# Swapping side chains on a minibinder for a Vibrio outer membrane β-barrel protein

Target sequence: MMTARQQKLFVGYQFNDYFAIEGSLGGYDAIDGSYVSIGDMTFLATQAKGILPIGDRFNLFVKGGIAYFGAEFKTSYATVSDEAITGMYGAGAEFAISKNIKLSAEFDYIRPELEVVKIGNETLSVESDITTLSLGLSYHF

Starting binder, 63 residues: QPPPPYLGVQVDKDNPEKLIELAKIMVEIVRELRKEDGDDDEDEVEEEVLSAAYGIVAIAKAN

Co-folded model of the target and the binder:
């Protein structure tokens, strides 16, 4: 399990007090290995968000959906690009500091599977758990 | 009636200064969307969002 630096922009639409859909675009910092380096990963994701209101200003939430990742692999003699689709999940809390602004803390979990090595007709895959504790803010129109 | 849409930014806890960059992008998007609606409180959006972003950064760096 690895933790990595994350940044993202997201948009969402809340259909009712308990349910929203979010789309996001973001990235994770490069990950270096002994024989293979993974460059910065960029993702585009869609998640469903379940919301549990607690009082007027505080929500707990969970999110689940899919993300489309793009990454570069760098070796001593080549750079190779690959793409993966994986599940993307989160859980956290948000707090309204005004009628338009919410702050949040969120734990995210992803497990991208990336094809990194070909040997003849066989492909080897690398799986890595990425967890992130994040802080955010959102503007609600 | 449906709730309004929302727009946000998020960074890992170990890179709080990045939040300021993303918040500035967020402010520009919000200002464009509110300008199309004919709303004239655009300067309040910038102050509110950036103040929140700097507050988060200050808290993250103190810990």
């Amino acid at each position: 399990m690895m933790t990595a630096r994350q940044q993202k922009l997201f948009v969402g639409y809340q259909f009712n007090d308990y349910f929203a859909i979010e789309g996001s675009l973001g990235g994770y910092d490069a990950i270096d290995g002994s024989y293979v380096s993974i460059g910065d990963m960029t993702f585009l994701a869609t998640q469903a968000k379940g919301i549990l209101p607690i009082g007027d200003r505080f929500n707990l939430f969970v999110k689940g959906g899919i993300a489309y990742f793009g990454a570069e692999f760098k070796t001593s003699y080549a750079t190779v690009s690959d793409e993966a689709i994986t599940g993307m999940y989160g859980a956290g809390a948000e707090f309204a500091i005004s009628k338009n602004i919410k702050l949040s803390a969120e734990f995210d979990y992803i497990r991208p599977e990336l094809e990194v090595v070909k040997i003849g007709n066989e492909t080897l895959s690398v799986e890595s758990d990425i967890t992130t504790l994040s802080l955010g803010l959102s503007y609600h129109f | 009636q449906p709730p309004p849409p929302y727009l946000g930014v998020q960074v890992d806890k170990d890179n709080p200064e990045k939040l300021i960059e993303l918040a500035k992008i967020m402010v520009e998007i919000v200002r464009e969307l509110r300008k199309e609606d004919g709303d004239d409180d655009e300067d309040e959006v910038e102050e509110e969002v950036l103040s929140a972003a700097y507050g988060i950064v200050a808290i993250a760096k103190a810990n």

The binder lays its single strand, residues 5–12, between two target strands, making backbone hydrogen bonds to target Gln6–Gly12 on one side and target Leu135–Phe141 on the other. Its two helices cover a hydrophobic surface that includes target Leu103, Leu137, Tyr139 and Phe141.

All structures and reported effects here come from computer prediction, with nothing measured. Each mutant is compared with the baseline, meaning the best design so far. Residues belong to the binder unless marked as the target's.

## Met26Val, Ala52Trp and Ile56His

The predicted verdict on these swaps is reduced binding. Met26 and Ile56 both cover target Leu137 in the baseline, and neither the shorter valine nor the more polar histidine does. Trp52 lies against target Ile97 and Leu103, but Val9 and Leu19 also lose target Leu137. Uncovering that hydrophobic side chain is a likely cost.

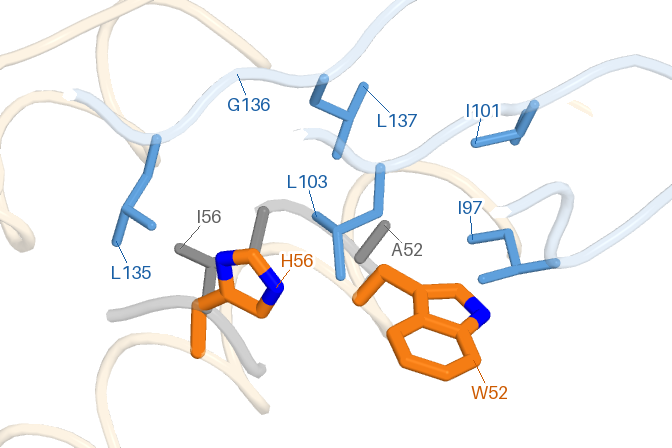
Ile56His and Ala52Trp near target Ile97, Leu103 and Leu137, with old side chains gray, new ones orange and target residues blue. In every panel, a dashed line is a polar contact in that particular model; the text follows the consensus of the predictions, so the two can differ.

## Leu7Val, Asn15Glu and Val49Ile

Computed for this trio: tighter binding to the target. Val7, a good strand former, keeps its backbone bond and adds contact with target Val11. In the loop, Glu15 forms a salt bridge with target Arg5, despite sitting near target Asp29, which now pairs with Lys18. Ile49, one carbon larger, turns a glancing contact with target Tyr139 into real packing. Any of these could help, and all three enter the baseline.

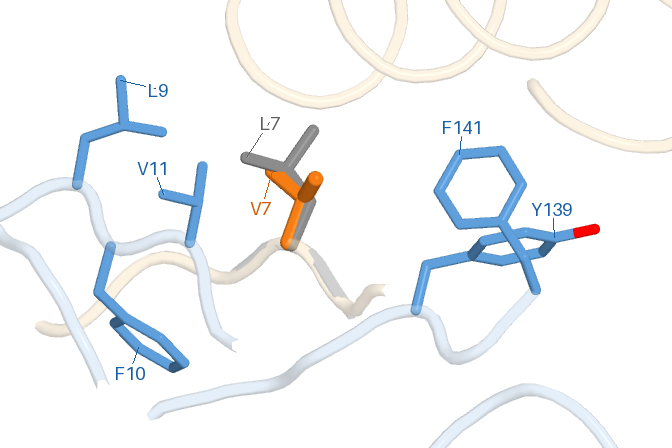
Leu7Val beside target Val11, Tyr139 and Phe141.

## Tyr6Gln, Gln10Thr and Glu15Asn

Put simply, these swaps are predicted to make the binder stick less tightly. On the strand, Gln6 finds hydrogen bonds to target Gln14 and His140 but gives up the tyrosine's contacts with target Phe10, Tyr13 and Glu22. Thr10 no longer reaches target Gln6 or Asp108, and both salt bridges just gained disappear. The blame could lie with any of these losses.

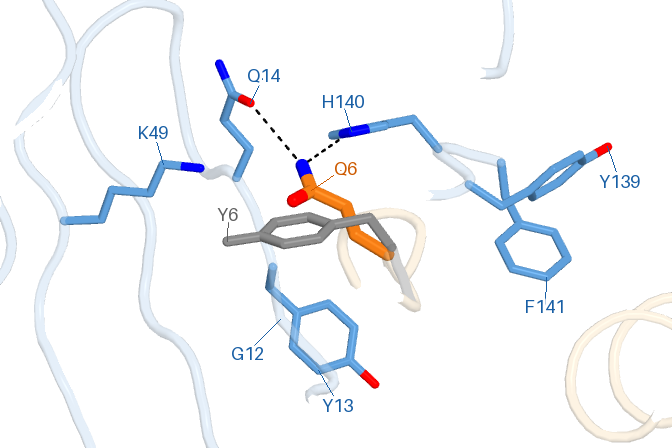
Tyr6Gln among target Gly12, Tyr13, Gln14 and His140.

## Gln10Met and Asp12His

The modelled verdict on this pair is essentially unchanged binding, so the baseline stays. Met10 trades hydrogen bonds to target Gln6 and Asp108 for extra packing on target Phe10 and Leu135, while His12 keeps the aspartate's contacts. Those hydrogen bonds seem replaceable when another long, flexible side chain fills the space.

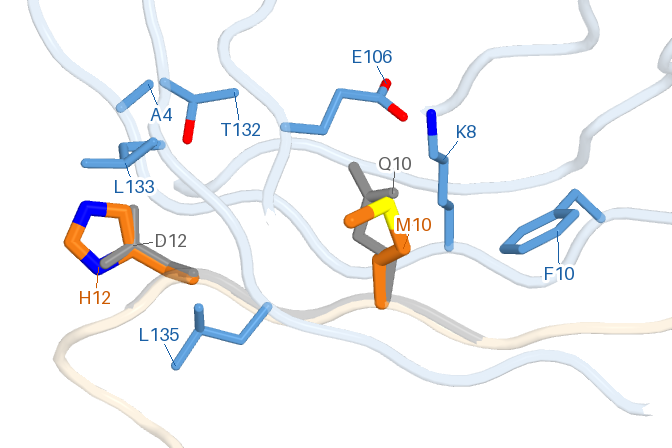
Gln10Met and Asp12His near target Lys8, Phe10, Glu106 and Thr132.

## Val9Tyr and Glu48Gly

Computed for these two: much weaker binding. Val9 touches target Leu9 and Leu137, bridging the two flanking strands, whereas the bulky tyrosine packs only against the first. In the second helix, Gly48 drops the hydrogen bond to target Ser98 and most contact with target Ile101. Glycine may also loosen the helix.

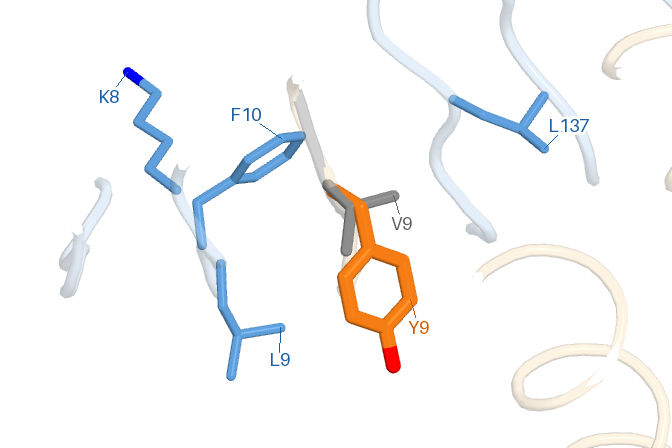
Val9Tyr between target Leu9 and Leu137.

## Asp12Glu, Lys13Arg and Ile49Leu

In the prediction, this mutant sticks less tightly, conservative as its swaps look. Glu12 adds contact with target Gln6 and Thr132, and Arg13 behaves like the lysine. Leu49, however, moves from target Tyr139 to target Ile101 and Leu137, while Val9, Leu19 and Ile56 all lose that leucine. The different branching may disturb its neighbours' fit.

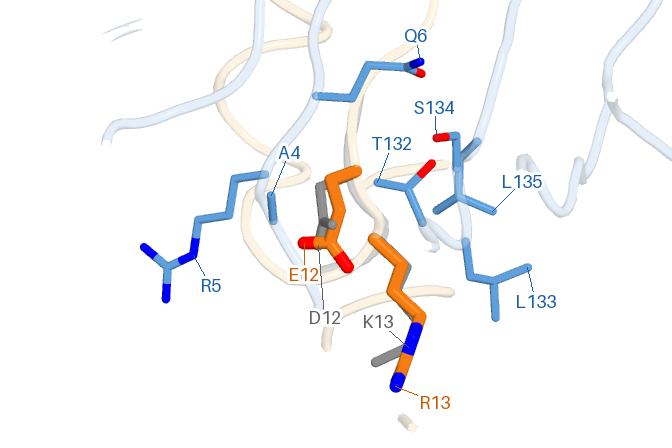
Asp12Glu and Lys13Arg near target Arg5, Gln6, Thr132 and Leu133.

## Leu33Ile, Arg34Lys and Glu36Ala

The verdict on these first-helix swaps is improved predicted binding. Ile33 stays against target Phe141. Lys34 keeps the arginine's hydrogen bond to target Tyr139 and also packs against that ring, which suits lysine's hydrocarbon stem. Position 36 has no lasting contact either way. The added packing is a plausible but unproven cause, and all three swaps carry forward.

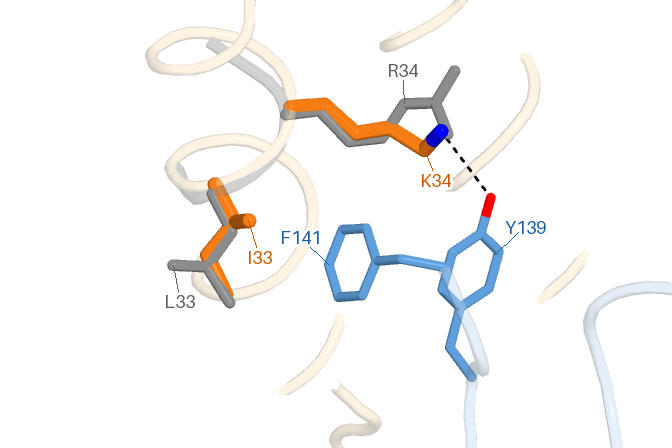
Arg34Lys and Leu33Ile beside target Tyr139 and Phe141.

## Asp14Glu, Glu48Gln and Ala53Glu

Computed here: far weaker binding. Loop position 14 stays clear of the target, and Gln48 preserves the glutamate's contacts. Ala53 had rested on target Leu137, but Glu53 does not, and Val9 loses both of its leucine partners. A charge beside this greasy patch is my main suspect.

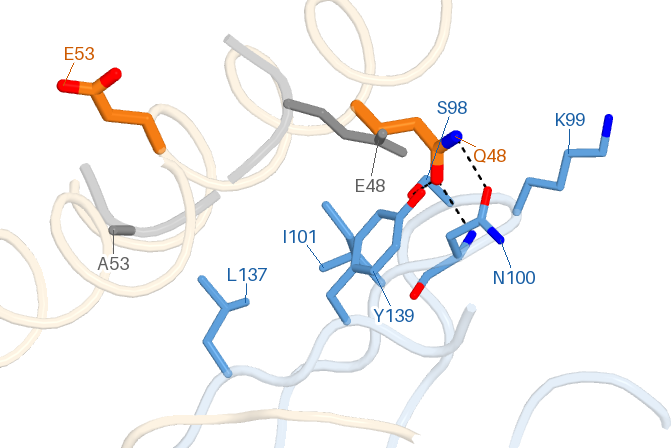
Glu48Gln and Ala53Glu with target Ser98, Ile101 and Leu137.

## Val7Phe, Val9Tyr and Lys13Trp

Put simply, these three aromatics are expected to loosen the binder's hold. Phe7 adds contacts with target Tyr139 and Phe141, and Trp13 keeps the lysine's partners. But Tyr9 again fails to pack on target Leu137, and Lys18 loses its salt bridge. Extra ring surface apparently does not compensate.

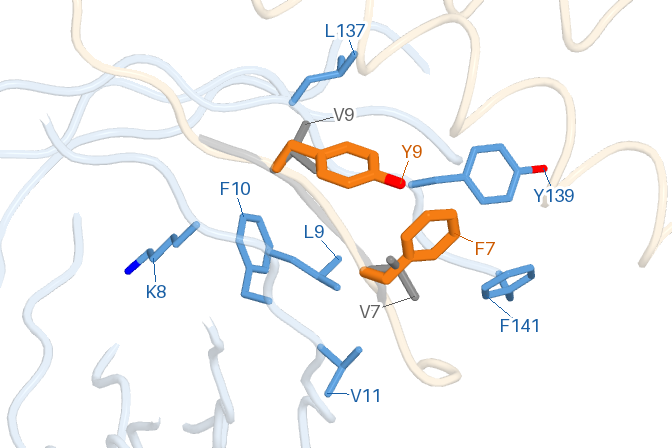
Val7Phe and Val9Tyr near target Leu9, Val11, Leu137 and Phe141.

## Asp12Glu and Leu19Tyr

The computed verdict on this pair is sharply reduced binding. Glu12 makes the same contacts as the aspartate. In the first helix, Tyr19 leaves target Leu137 to pack on target Leu135 and hydrogen-bond to its backbone, and Val9 loses both leucines. The ring probably crowds a cluster that leucine fits well.

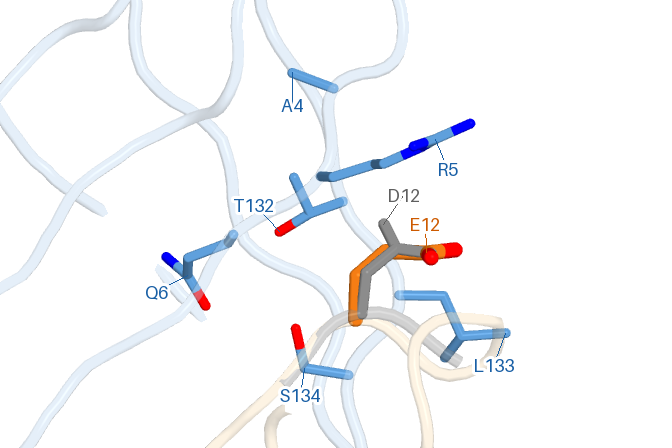
Asp12Glu beside target Arg5, Gln6 and Thr132.

## Glu15Asn, Ile33Leu and Ile49Val

Predicted for these three reversions: weaker binding. Leu33 still meets target Phe141, but Val49 only grazes target Tyr139, Asn15 hardly reaches target Arg5, and the Lys18 salt bridge goes. Glu15 has no salt bridge of its own in this baseline, so any benefit it brings may come from positioning the loop.

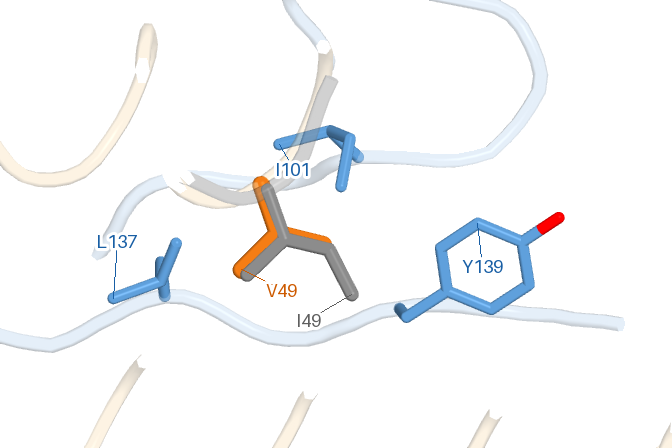
Ile49Val near target Ile101, Leu137 and Tyr139.

## Pro4Lys, Tyr6Phe and Val30Asn

This mutant is modelled as sticking far less tightly. Lys4 adds a backbone bond to target Gln14. Phe6 keeps the ring contacts but lacks the hydroxyl that bonds to target Glu22. In the first helix, polar Asn30 largely lets go of target Tyr139 and Phe141, and Val9 and Leu19 lose target Leu137. Both the missing hydroxyl and the poorer packing could matter.

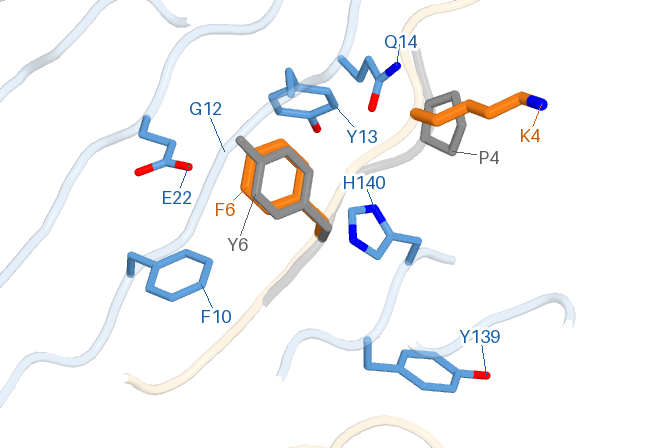
Tyr6Phe and Pro4Lys near target Phe10, Tyr13, Gln14 and Glu22.

## Val9Tyr, Met26Lys and Lys34Phe

The predicted verdict is greatly reduced binding. The mutant cannot be placed on the target reliably, so its contacts are unknown. It does put bulk at position 9, add a charge where Met26 covered target Leu137 through Tyr139, and remove the group that hydrogen-bonds to target Tyr139. Any of these might be disruptive.

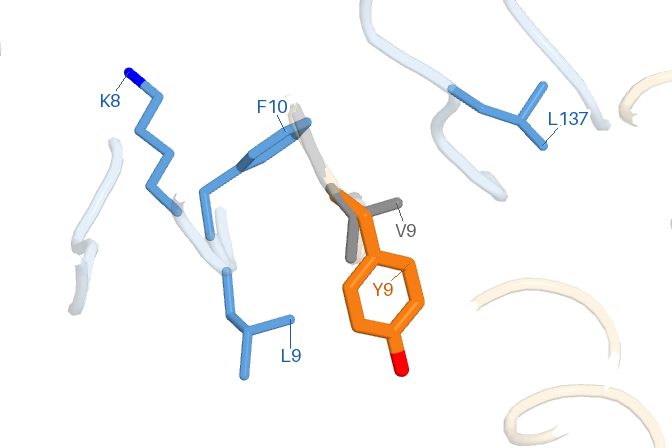
Val9Tyr with target Leu9 and Leu137.

## Val9Leu and Glu15Gln

Computed for this pair: weaker binding. Gln15 still touches target Arg5, though without a charge. Leu9 keeps target Leu137 but loses target Leu9, and Leu19 comes off target Leu137. Even one extra carbon, branched differently, may be awkward at this strand position.

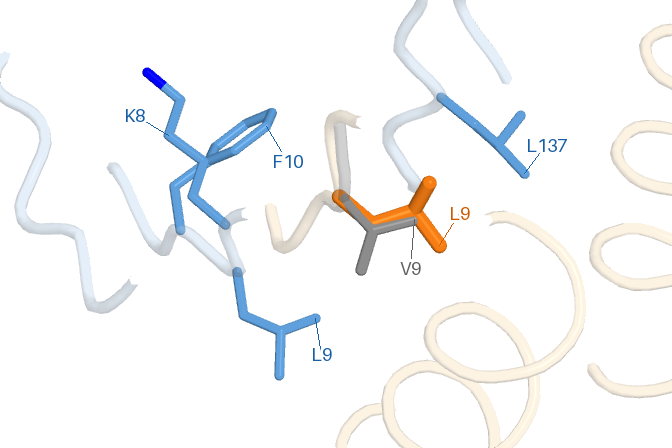
Val9Leu between target Leu9 and Leu137.

## Gly8Val, Val9Glu and Gln10Tyr

Put simply, these strand swaps make the predicted grip much looser. All three keep their backbone bonds. Val8 contacts target Phe10 just as Tyr6 loses it, suggesting that glycine leaves useful room. Glu9 loses target Leu9 and puts a charge against target Leu137. Tyr10 bonds to target Glu106 in place of the glutamine's partners, which apparently cannot rescue the mutant.

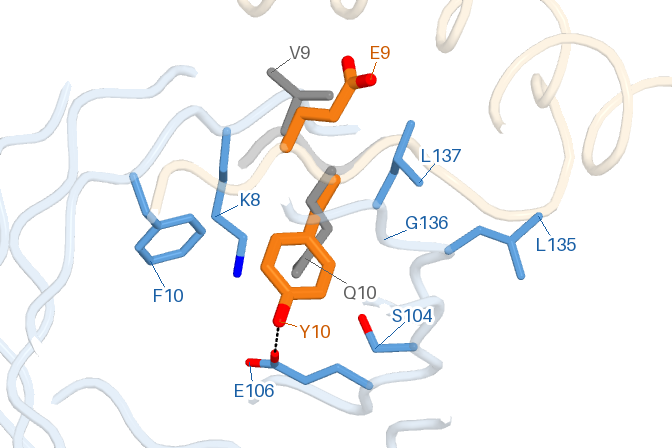
Gln10Tyr and Val9Glu near target Lys8, Glu106 and Leu137.

## Glu42Gly and Ile59Ala

The modelled verdict on these second-helix swaps is improved binding, and both join the baseline. Neither position has a stable target contact before or after, and the only other change is that Gln10 loses target Gly136. The contacts do not explain this gain.

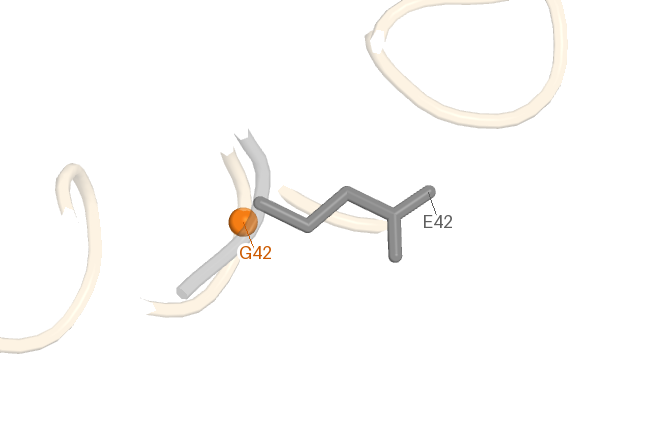
Glu42Gly, with no target residue close enough to draw.

## Pro5Val and Ala60Asp

Computed for these two: weaker binding. At the start of the strand, Val5 keeps the proline's contacts with target Tyr13 and Phe141, but neighbouring Tyr6 and Val7 lose target Tyr13 and Val11, respectively. Asp60 gives up a faint contact with target Leu135. Proline's rigidity may hold the strand in place, or the new charge may be unwelcome.

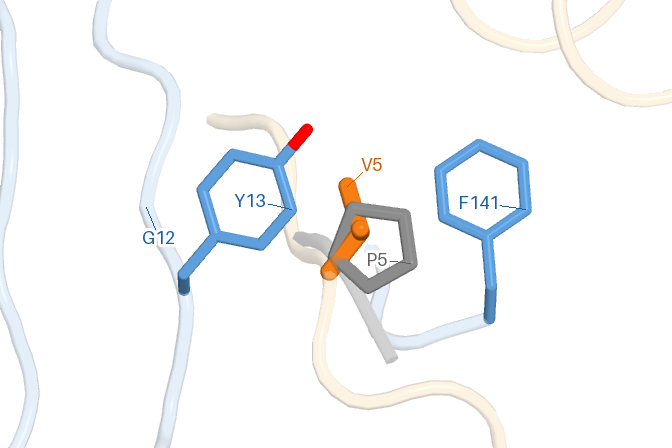
Pro5Val beside target Tyr13 and Phe141.

## Pro3Leu, Tyr6Gln and Gln10Thr

This mutant is predicted to stick less tightly. Near the N-terminus, Leu3 keeps target Tyr13 but loses target Phe15. Gln6 and Thr10 shed much the same contacts as before, including the hydrogen bonds to target Glu22 and Asp108. The pair now fares worse with Glu15 retained too, which suggests that these smaller side chains cover the sheet less well.

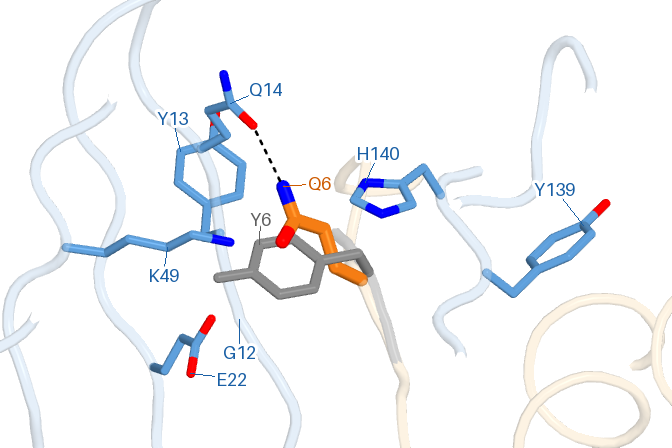
Tyr6Gln near target Tyr13, Gln14, Glu22 and His140.

## Ile33Met, Lys34Glu and Ala53Leu

The computed verdict on this trio is strongly reduced binding. Met33 still touches target Phe141, but Glu34 loses both its hydrogen bond and its packing with target Tyr139. Leu53 contacts target Leu137 while Val9 and Leu19 lose it. As with glutamate there, a larger residue at 53 may push its neighbours away.

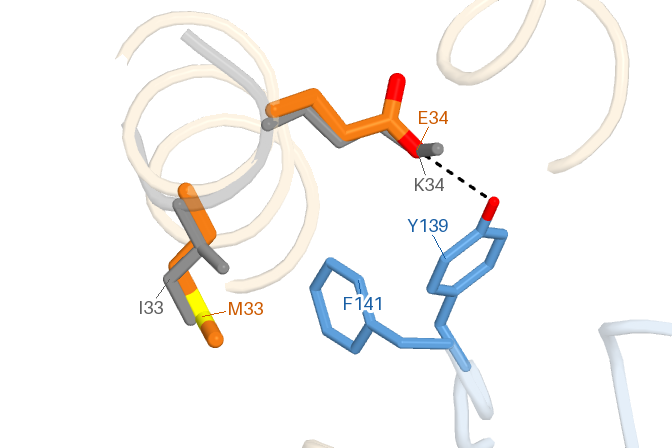
Lys34Glu and Ile33Met beside target Tyr139 and Phe141.

## The final design and what the target wants

The best design carries Leu7Val, Asn15Glu, Leu33Ile, Arg34Lys, Glu36Ala, Glu42Gly, Val49Ile and Ile59Ala. It has a confidently modelled interface and is predicted to bind far better than the starting binder.

Final sequence: QPPPPYVGVQVDKDEPEKLIELAKIMVEIVREIKKADGDDDGDEVEEEILSAAYGIVAAAKAN

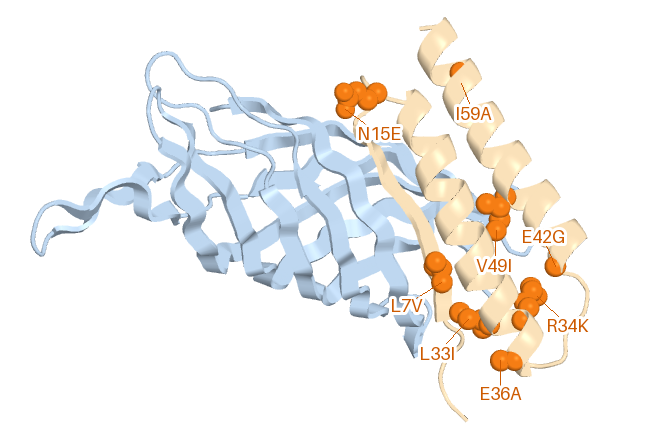
The final complex, with the target pale blue, the binder pale orange and side chains that differ from the start as orange spheres.

Every mutant combines swaps, so preferences at single positions are inferences. The predictions favor a strand paired along both edges, with Pro5 at its start, Tyr6 offering a ring and a hydroxyl to target Glu22, a tiny Gly8, and compact valines at 7 and 9. Position 10 appears to suit a long, flexible residue such as glutamine or methionine.

Around target Leu137, they favor a snug hydrophobic cluster of Val9, Leu19, Met26, Ala53 and Ile56. Target Tyr139 and Phe141 take nonpolar packing from Val30, Ile33 and Ile49, with Lys34 adding a hydrogen bond. At the edges, Glu15 lies against target Arg5, Lys18 pairs with target Asp29, and position 48 hydrogen-bonds to target Ser98.

The predictions argue against extra bulk at 9, 19 or 53, charged or polar residues in the hydrophobic patch, and swaps that cost position 34 its bond to target Tyr139. Be especially wary of a new contact that pulls neighbouring residues off target Leu137.